# Fitting an antibody to the small subunit of acetolactate synthase II

How does an antibody grip a surface where charged side chains, hydrophobic patches and exposed backbone lie side by side? Covering a polar group takes away its water, at a cost that a new partner may or may not repay. This is the problem posed by a site made mostly of strands on the acetolactate synthase II small subunit from Gammaproteobacteria.

The target sequence is: MRYQFEMTLRRAEGALVRVLGTTERRGFRPLTFEGAAGEDDDRWSLRMTVEGDRAASALQGQLAKLYDCLSVEVQPCR

The starting antibody Fv is: VH: QVQLVQSGAEVKKPGASVKVSCKAFGYTFTDYFIHWVRQAPGQGLEWVGWIFPFFDSTNYAQKFQGRVTMTRDTSISTAYMELSRLRSDDTAVYYCARNNNGSRLLDIWGQGTMVTVSS VL: DIQMTQSPSSVSASVGDRVTIACRASESIEDFLNWYQQRPGKAPQLLIYAADNLESGVPSRFSGSGSGTDFTLTINSLQPEDFATYYCQQTYSSRWTFGGGTKLEIK

Predicted structure:
Amino acid sequence: MRYQFEMTLRRAEGALVRVLGTTERRGFRPLTFEGAAGEDDDRWSLRMTVEGDRAASALQGQLAKLYDCLSVEVQPCR
Amino acid sequence: QVQLVQSGAEVKKPGASVKVSCKAFGYTFTDYFIHWVRQAPGQGLEWVGWIFPFFDSTNYAQKFQGRVTMTRDTSISTAYMELSRLRSDDTAVYYCARNNNGSRLLDIWGQGTMVTVSS
Amino acid sequence: DIQMTQSPSSVSASVGDRVTIACRASESIEDFLNWYQQRPGKAPQLLIYAADNLESGVPSRFSGSGSGTDFTLTINSLQPEDFATYYCQQTYSSRWTFGGGTKLEIK
Repeated sequence: MRYQFEMTLRRAEGALVRVLGTTERRGFRPLTFEGAAGEDDDRWSLRMTVEGDRAASALQGQLAKLYDCLSVEVQPCR
Repeated sequence: QVQLVQSGAEVKKPGASVKVSCKAFGYTFTDYFIHWVRQAPGQGLEWVGWIFPFFDSTNYAQKFQGRVTMTRDTSISTAYMELSRLRSDDTAVYYCARNNNGSRLLDIWGQGTMVTVSS
Repeated sequence: DIQMTQSPSSVSASVGDRVTIACRASESIEDFLNWYQQRPGKAPQLLIYAADNLESGVPSRFSGSGSGTDFTLTINSLQPEDFATYYCQQTYSSRWTFGGGTKLEIK
């Protein structure tokens, strides 16, 4: 199954690595990863597609708990 | 001060469309998801969907798929919800609310927009 | 979609009473459960997020508990301003759902 995650992160050192590390540790494979600085220089807006056999809500829950994560939502790829 | 301010009440006939606006103040509009929630008179809350203003991506409740469109204009920090093919059971107060991260919650709500659908 | 069932649908109580409101999810939602308070004529306000965390500015007489499928909101020592309708909401799935609400009325 493929899923699209969208999120806003604090632009803290290591934030992107923690997102990717959490994703892989939870058994999901990142397929695409696109991001840009938000209008405020201390934010990062991220869109990531992943592939995995586990429930996407479990990965979403782990990403939402990251200190770096201001907001995150997921939906199946279309 | 952080707030969401919605457009005024609407009266529509069955079959028409309505577009409600939600203007954000006091925070960076593109950083947060905006959710839409409605409440028919005397009834409970019903989630309609969300928009992420940065990517202009949307997700709708199954019930509204095909009838609702959520858009935004980032230059004026405004989100919109359009509901088409209105019927009398769409009569409700429509709220916009900001999704604040981490705990996946709606922390700031607009004042609501009454939409009345009557023949 | 995940169904959220609240009970009771209404409750009458007096100032100073302790009230407990239940919310049950049709499948496990872990701790992704919020509680909102809605006073008549007003927009909902967040009370509790992630099952048991009080939102800033919410009085300590409110508390939440539960995980998985069964959750409760408890109000200790009711105050006049607590008479309102309370909604639970799951945010576990990509499609959020609310409970049907519990109206708390003065006896």

Residues are numbered sequentially along each chain, not by an antibody scheme. Every structure and effect here is predicted, and none is measured. Each variant is built on and compared with the baseline, the best design so far.

## CDR-L1 and the heavy-chain loops

What happens when heavy-chain D56->G is combined with light-chain F32->P? The variant is expected to be a stronger binder and becomes the baseline. Light-chain F32 rests against target G61, whereas proline has no steady contact, and heavy-chain position 56 has none in either form. Elsewhere, heavy-chain F54 reaches target G38, and the backbone of light-chain Y92 hydrogen-bonds to target S57. The benefit may be indirect, through loop shape.

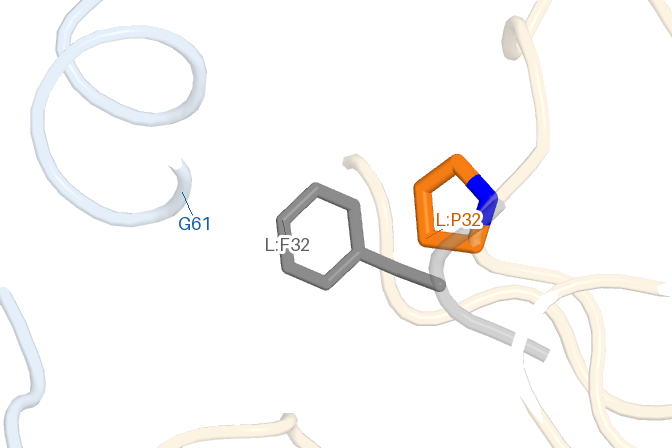
Light-chain F32->P is shown near target G61, with the old side chain gray, the new one orange and target residues blue. Dashes in these pictures mark polar contacts in a single prediction; the description keeps to bonds found in a majority of the models.

How does heavy-chain N101->E fare alongside light-chain P32->F? A weaker binder is expected, so the baseline stays. Heavy-chain position 101 trades a backbone hydrogen bond with target L70 for packing there and salt bridges to target R10 and R43. The restored phenylalanine meets target G61 and K65. These plausible contacts do not explain the decline.

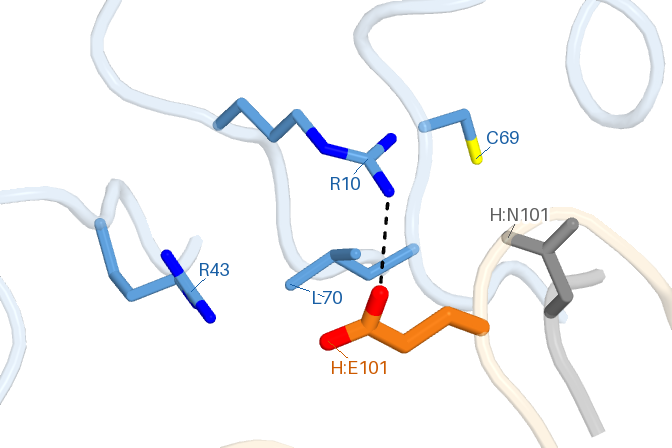
Heavy-chain N101->E is shown with target R10, R43, C69 and L70.

And if heavy-chain N101->E comes with heavy-chain L105->G? This pairing is expected to give a stronger binder, and both mutations carry forward. The glutamate again gives up the backbone bond, lying against target L70 and pairing with the positive target R10. Heavy-chain position 105 has no steady contact before or after. Since the same glutamate appears with opposite outcomes, its companion mutation seems to matter.

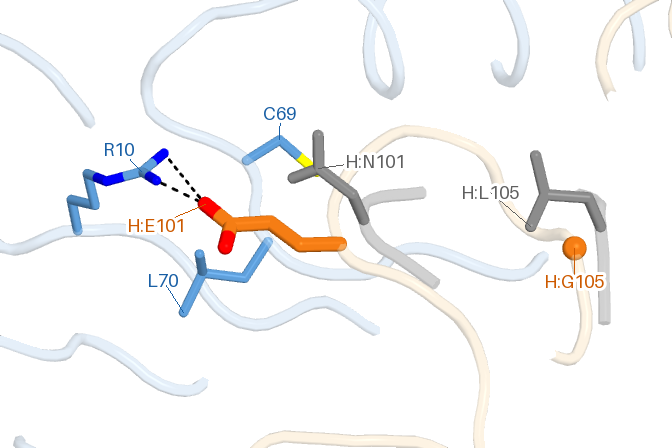
Heavy-chain N101->E and L105->G appear with target R10, C69 and L70.

What follows from heavy-chain E101->R and G102->A? The variant is expected to be a weaker binder and is set aside. Arginine makes a backbone hydrogen bond with target L70, but replaces the salt bridge to target R10 with a meeting of like charges. Alanine touches target A64 and loses glycine's backbone bond to L70. Repulsion is a reasonable explanation, though either mutation could contribute.

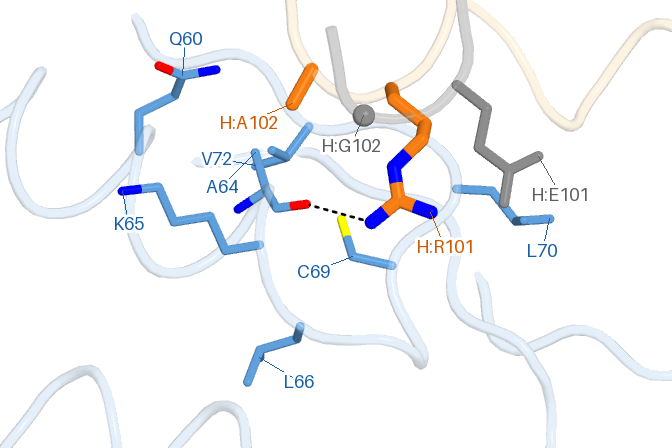
Heavy-chain E101->R and G102->A are shown near target A64, K65 and L70, with the old binder laid onto the new pose.

## CDR-H2 and the target's strands

What does heavy-chain W50->N do alone? It is expected to make a stronger binder, which becomes the baseline. Tryptophan lies against target E73, while asparagine hydrogen-bonds to both E73 and Q75. Heavy-chain H35 also gains a hydrogen bond to target E73, and heavy-chain F33 reaches target Q75. A compact amide probably satisfies this polar patch better than a broad ring does.

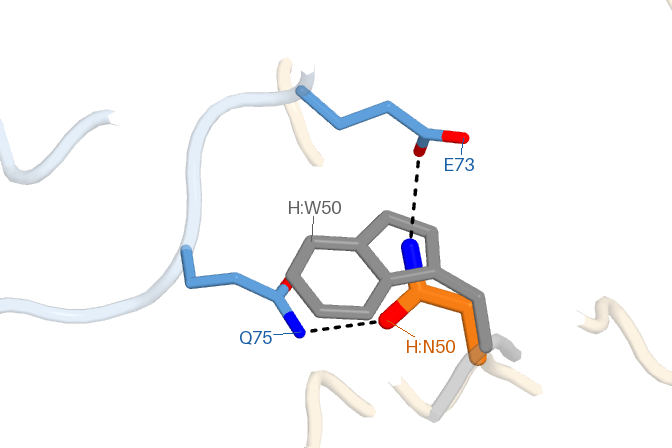
Heavy-chain W50->N faces target E73 and Q75.

What about heavy-chain N50->Y? Here a far weaker binder is expected, and asparagine stays. Tyrosine still hydrogen-bonds to target Q75 but only leans on target E73, which also loses its bond from heavy-chain H35. As with tryptophan, the ring may cover the carboxylate without compensating for displaced water.

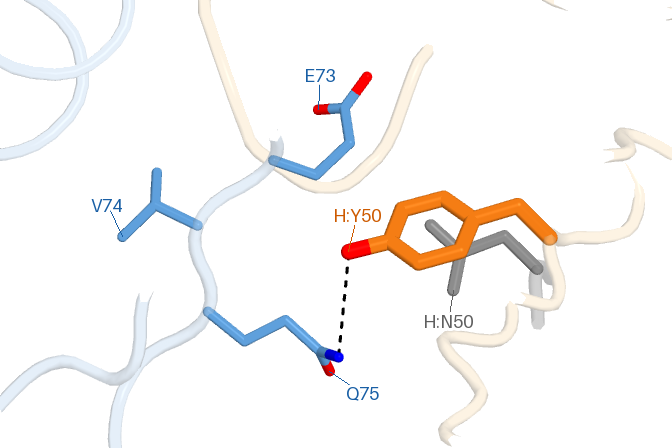
Heavy-chain N50->Y is drawn with target E73, V74 and Q75.

How do heavy-chain F54->L and F55->W compare with the baseline? Together they are expected to yield a weaker binder, so neither is kept. Leucine maintains the contact with target S45. Tryptophan retains those with target E6, S45, L46 and R47 and adds E34. The contacts offer no clear cause, and a wider footprint need not be a better fit.

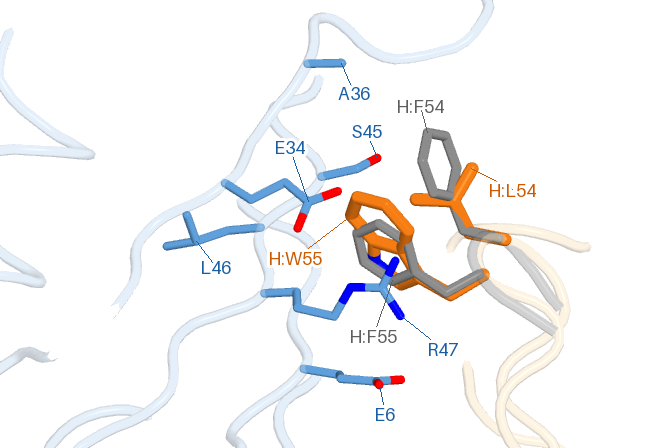
Heavy-chain F54->L and F55->W appear with target E6, E34, A36, S45, L46 and R47.

## The loops around target L70 to Q75, and CDR-L3

What comes of heavy-chain G102->I with light-chain Y92->D? The variant is expected to be a far weaker binder and is dropped. Isoleucine only grazes target R10 and L70, losing glycine's backbone bond to L70. The neighboring heavy-chain E101 loses its salt bridge, and heavy-chain S103 its bond to target V72, suggesting that a branched side chain distorts the loop. Aspartate keeps tyrosine's contact with target S57 but not A55, so it may share responsibility.

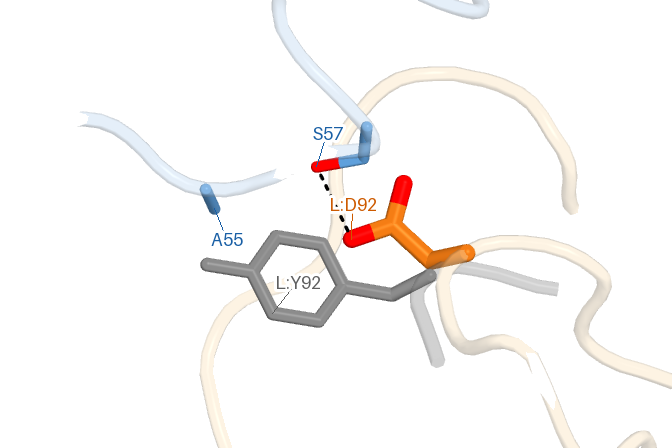
Light-chain Y92->D is shown beside target A55 and S57.

What is the effect of heavy-chain F33->H? A weaker binder is expected, and phenylalanine remains. Its ring spans target E6, V72, E73 and Q75, whereas histidine touches target S71 and E73 and hydrogen-bonds to the E6 backbone. Heavy-chain N50 and S57 lose their bonds to target Q75, which may outweigh the new one.

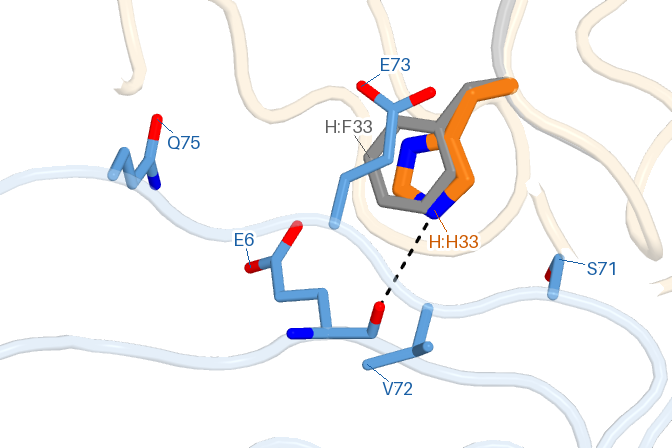
Heavy-chain F33->H sits among target E6, S71, V72, E73 and Q75.

Where does heavy-chain N50->T with light-chain Y92->Q lead? The result is expected to be a weaker binder, leaving the baseline in place. Threonine scarcely reaches target E73 and Q75, so being small and polar may not suffice without asparagine's reach. Glutamine exchanges tyrosine's packing against target A55 and S57 for a hydrogen bond to the latter. The two effects cannot be separated.

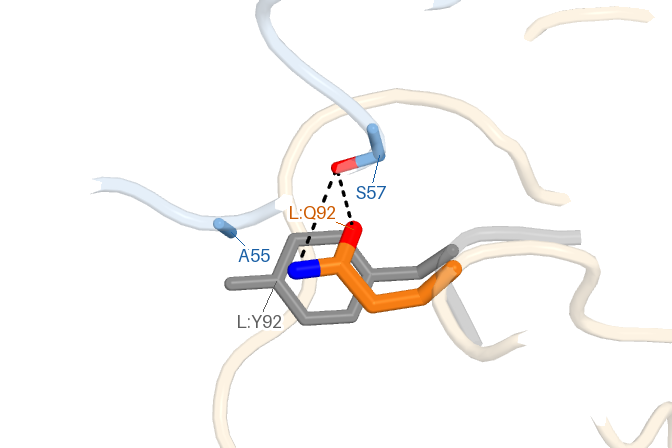
Light-chain Y92->Q is drawn with target A55 and S57.

How does heavy-chain N50->W behave with heavy-chain G102->K? This variant is expected to be a weaker binder and is not retained. Lysine preserves the backbone bond with target L70 and adds hydrogen bonds to the backbone of target A64, L66 and C69. However, the antibody shifts on the target, and tryptophan presses against target E6 and E73 without asparagine's hydrogen bonds. The earlier comparison at heavy-chain position 50 makes tryptophan a suspect, while lysine's own effect is unknown.

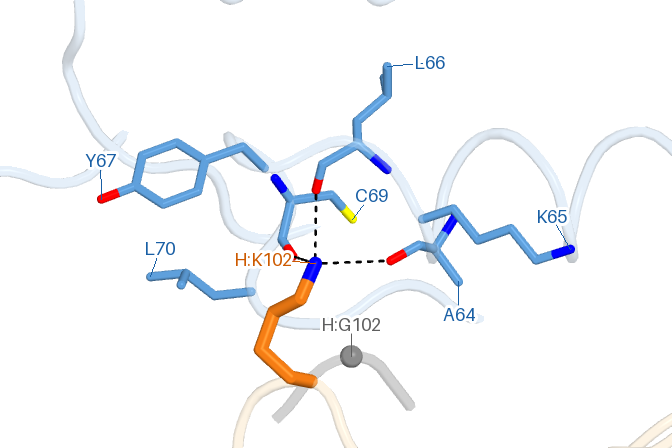
Heavy-chain G102->K appears with target A64, K65, L66, Y67, C69 and L70.

What changes with heavy-chain S103->G? The expectation is a weaker binder, so serine stays. Serine hydrogen-bonds to the backbone of target V72, while glycine merely brushes target Q60, S71 and V72. Removing that bond with nothing in its place probably costs something, as may the added flexibility.

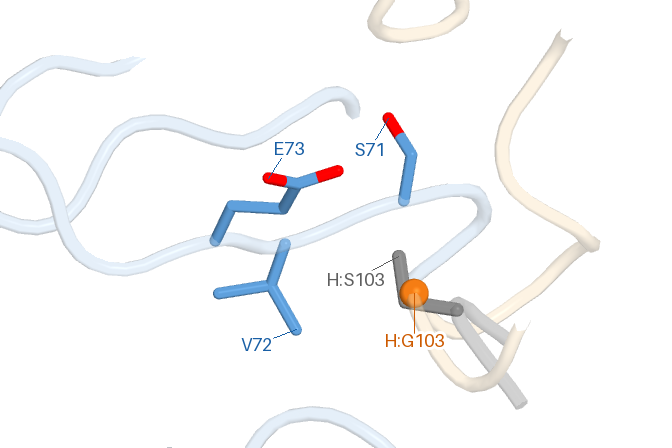
Heavy-chain S103->G is shown near target S71, V72 and E73.

What if heavy-chain F33->P accompanies heavy-chain N99->S? A far weaker binder is expected, and both mutations are discarded. Proline meets target S71 and E73 but lacks the aromatic ring's reach to target E6, V72 and Q75. Serine loses asparagine's hydrogen bond to target E73, and heavy-chain N50 and S57 let go of target Q75. Packing and polar bonding seem to suffer together.

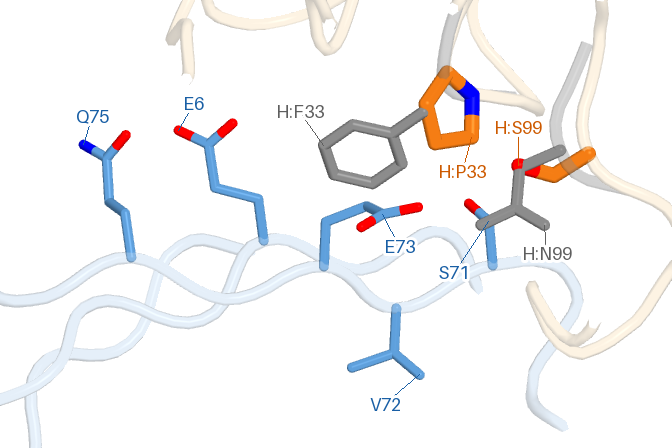
Heavy-chain F33->P and N99->S are drawn with target E6, S71, V72, E73 and Q75.

And heavy-chain F33->P with heavy-chain N99->T? This too is expected to be a far weaker binder than the baseline, which stands. Of phenylalanine's contacts, proline keeps only target E73, and threonine fails to preserve the hydrogen bond there. Heavy-chain F52 gains contact with target E73 and Q75, apparently without making up the loss. Proline is common to both variants, but neither isolates it.

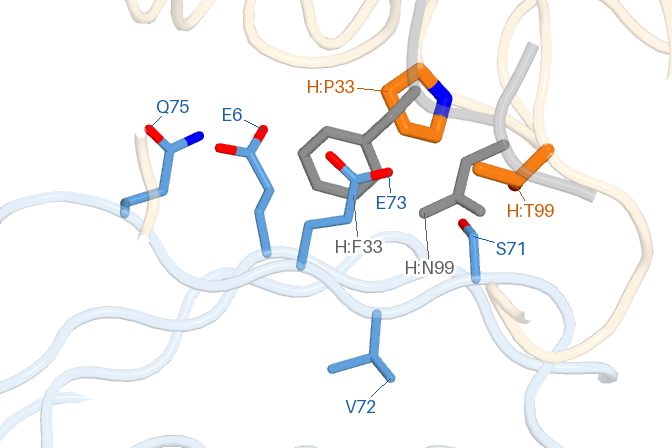
Heavy-chain F33->P and N99->T are shown with target E6, S71, V72, E73 and Q75.

How does the interface respond to heavy-chain S103->Y? The variant is expected to be about as strong a binder as the baseline, which keeps serine. Tyrosine gives up the bond to target V72 but lies against target Q60 and E73. Unlike glycine, it seems to offer enough packing to compensate.

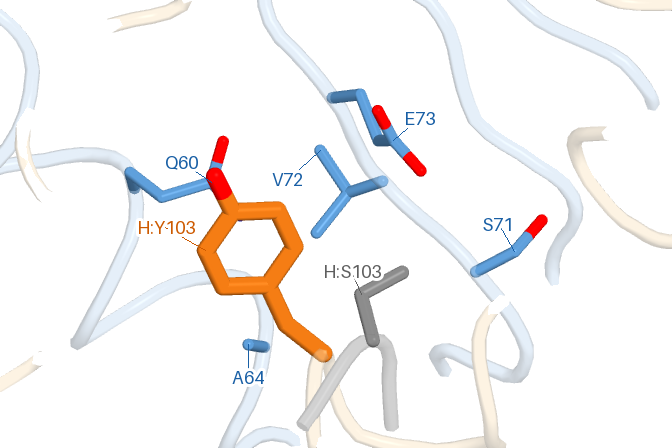
Heavy-chain S103->Y appears with target Q60, A64, S71, V72 and E73.

## The rim near target P76

What does light-chain S94->I bring? Binding is expected to be essentially unchanged, and the mutation is not adopted. Serine touches target V74, and isoleucine extends that contact to Q75 and P76. The extra hydrophobic surface apparently earns little here.

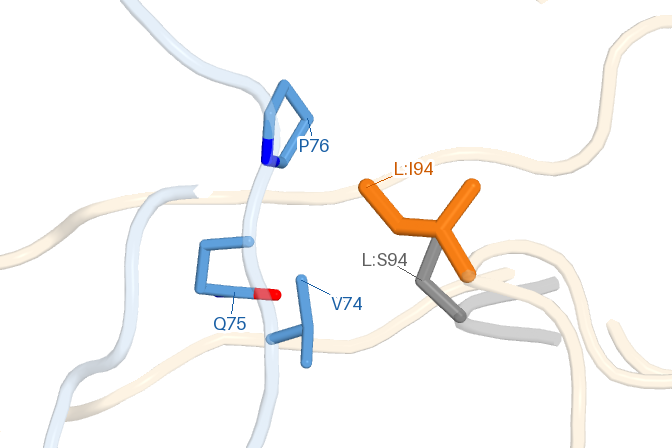
Light-chain S94->I lies beside target V74, Q75 and P76.

What happens with heavy-chain T58->N? Neither a stronger nor a weaker binder is expected, so threonine stays. Both residues only skim target Q75 and P76, which fits the neutral outcome, although heavy-chain F33 gains a contact with target S71.

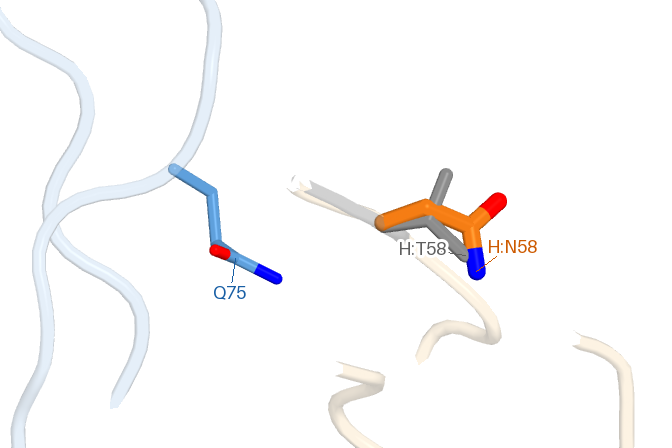
Heavy-chain T58->N is shown near target Q75.

## The interface as a whole

The best design carries heavy-chain W50->N, D56->G, N101->E and L105->G with light-chain F32->P. It is expected to be a far stronger binder than the start, and its interface is predicted with confidence.

Its sequence is: VH: QVQLVQSGAEVKKPGASVKVSCKAFGYTFTDYFIHWVRQAPGQGLEWVGNIFPFFGSTNYAQKFQGRVTMTRDTSISTAYMELSRLRSDDTAVYYCARNNEGSRGLDIWGQGTMVTVSS VL: DIQMTQSPSSVSASVGDRVTIACRASESIEDPLNWYQQRPGKAPQLLIYAADNLESGVPSRFSGSGSGTDFTLTINSLQPEDFATYYCQQTYSSRWTFGGGTKLEIK

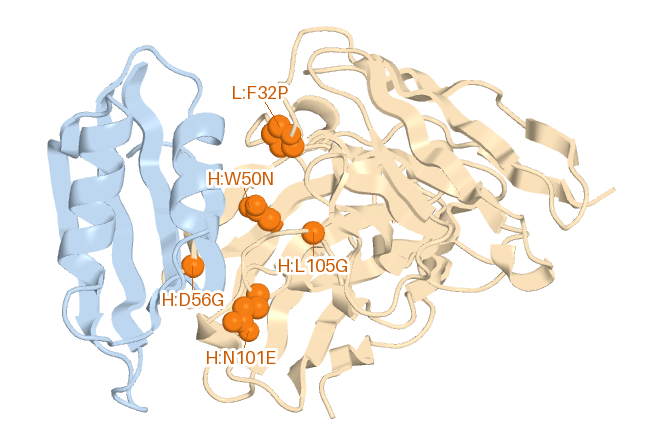
The whole complex shows the target in pale blue and the binder in pale orange, with side chains that differ from the start as orange spheres.

What, then, does this target want from a binder? The predictions favor hydrogen-bonding partners around target E73 and Q75, most clearly asparagine at heavy-chain position 50, supported by heavy-chain H35, S57 and N99. Beside them, they favor phenylalanine at heavy-chain position 33, while heavy-chain F52, F54 and F55 cover the strands around target E6 and S45.

The favored design also sets the acidic heavy-chain D31 and E101 against target R43 and R10, respectively. Heavy-chain G102 pairs with the backbone of target L70, heavy-chain position 103 supplies either a hydrogen bond or packing, and light-chain Y92 covers target A55 and S57.

The predictions argue against a large aromatic ring at heavy-chain position 50, histidine at 33 and glycine at 103. With less certainty, because these mutations come in pairs, they also disfavor proline at heavy-chain position 33, shorter side chains at 99, positive charge at 101 and branched bulk at 102.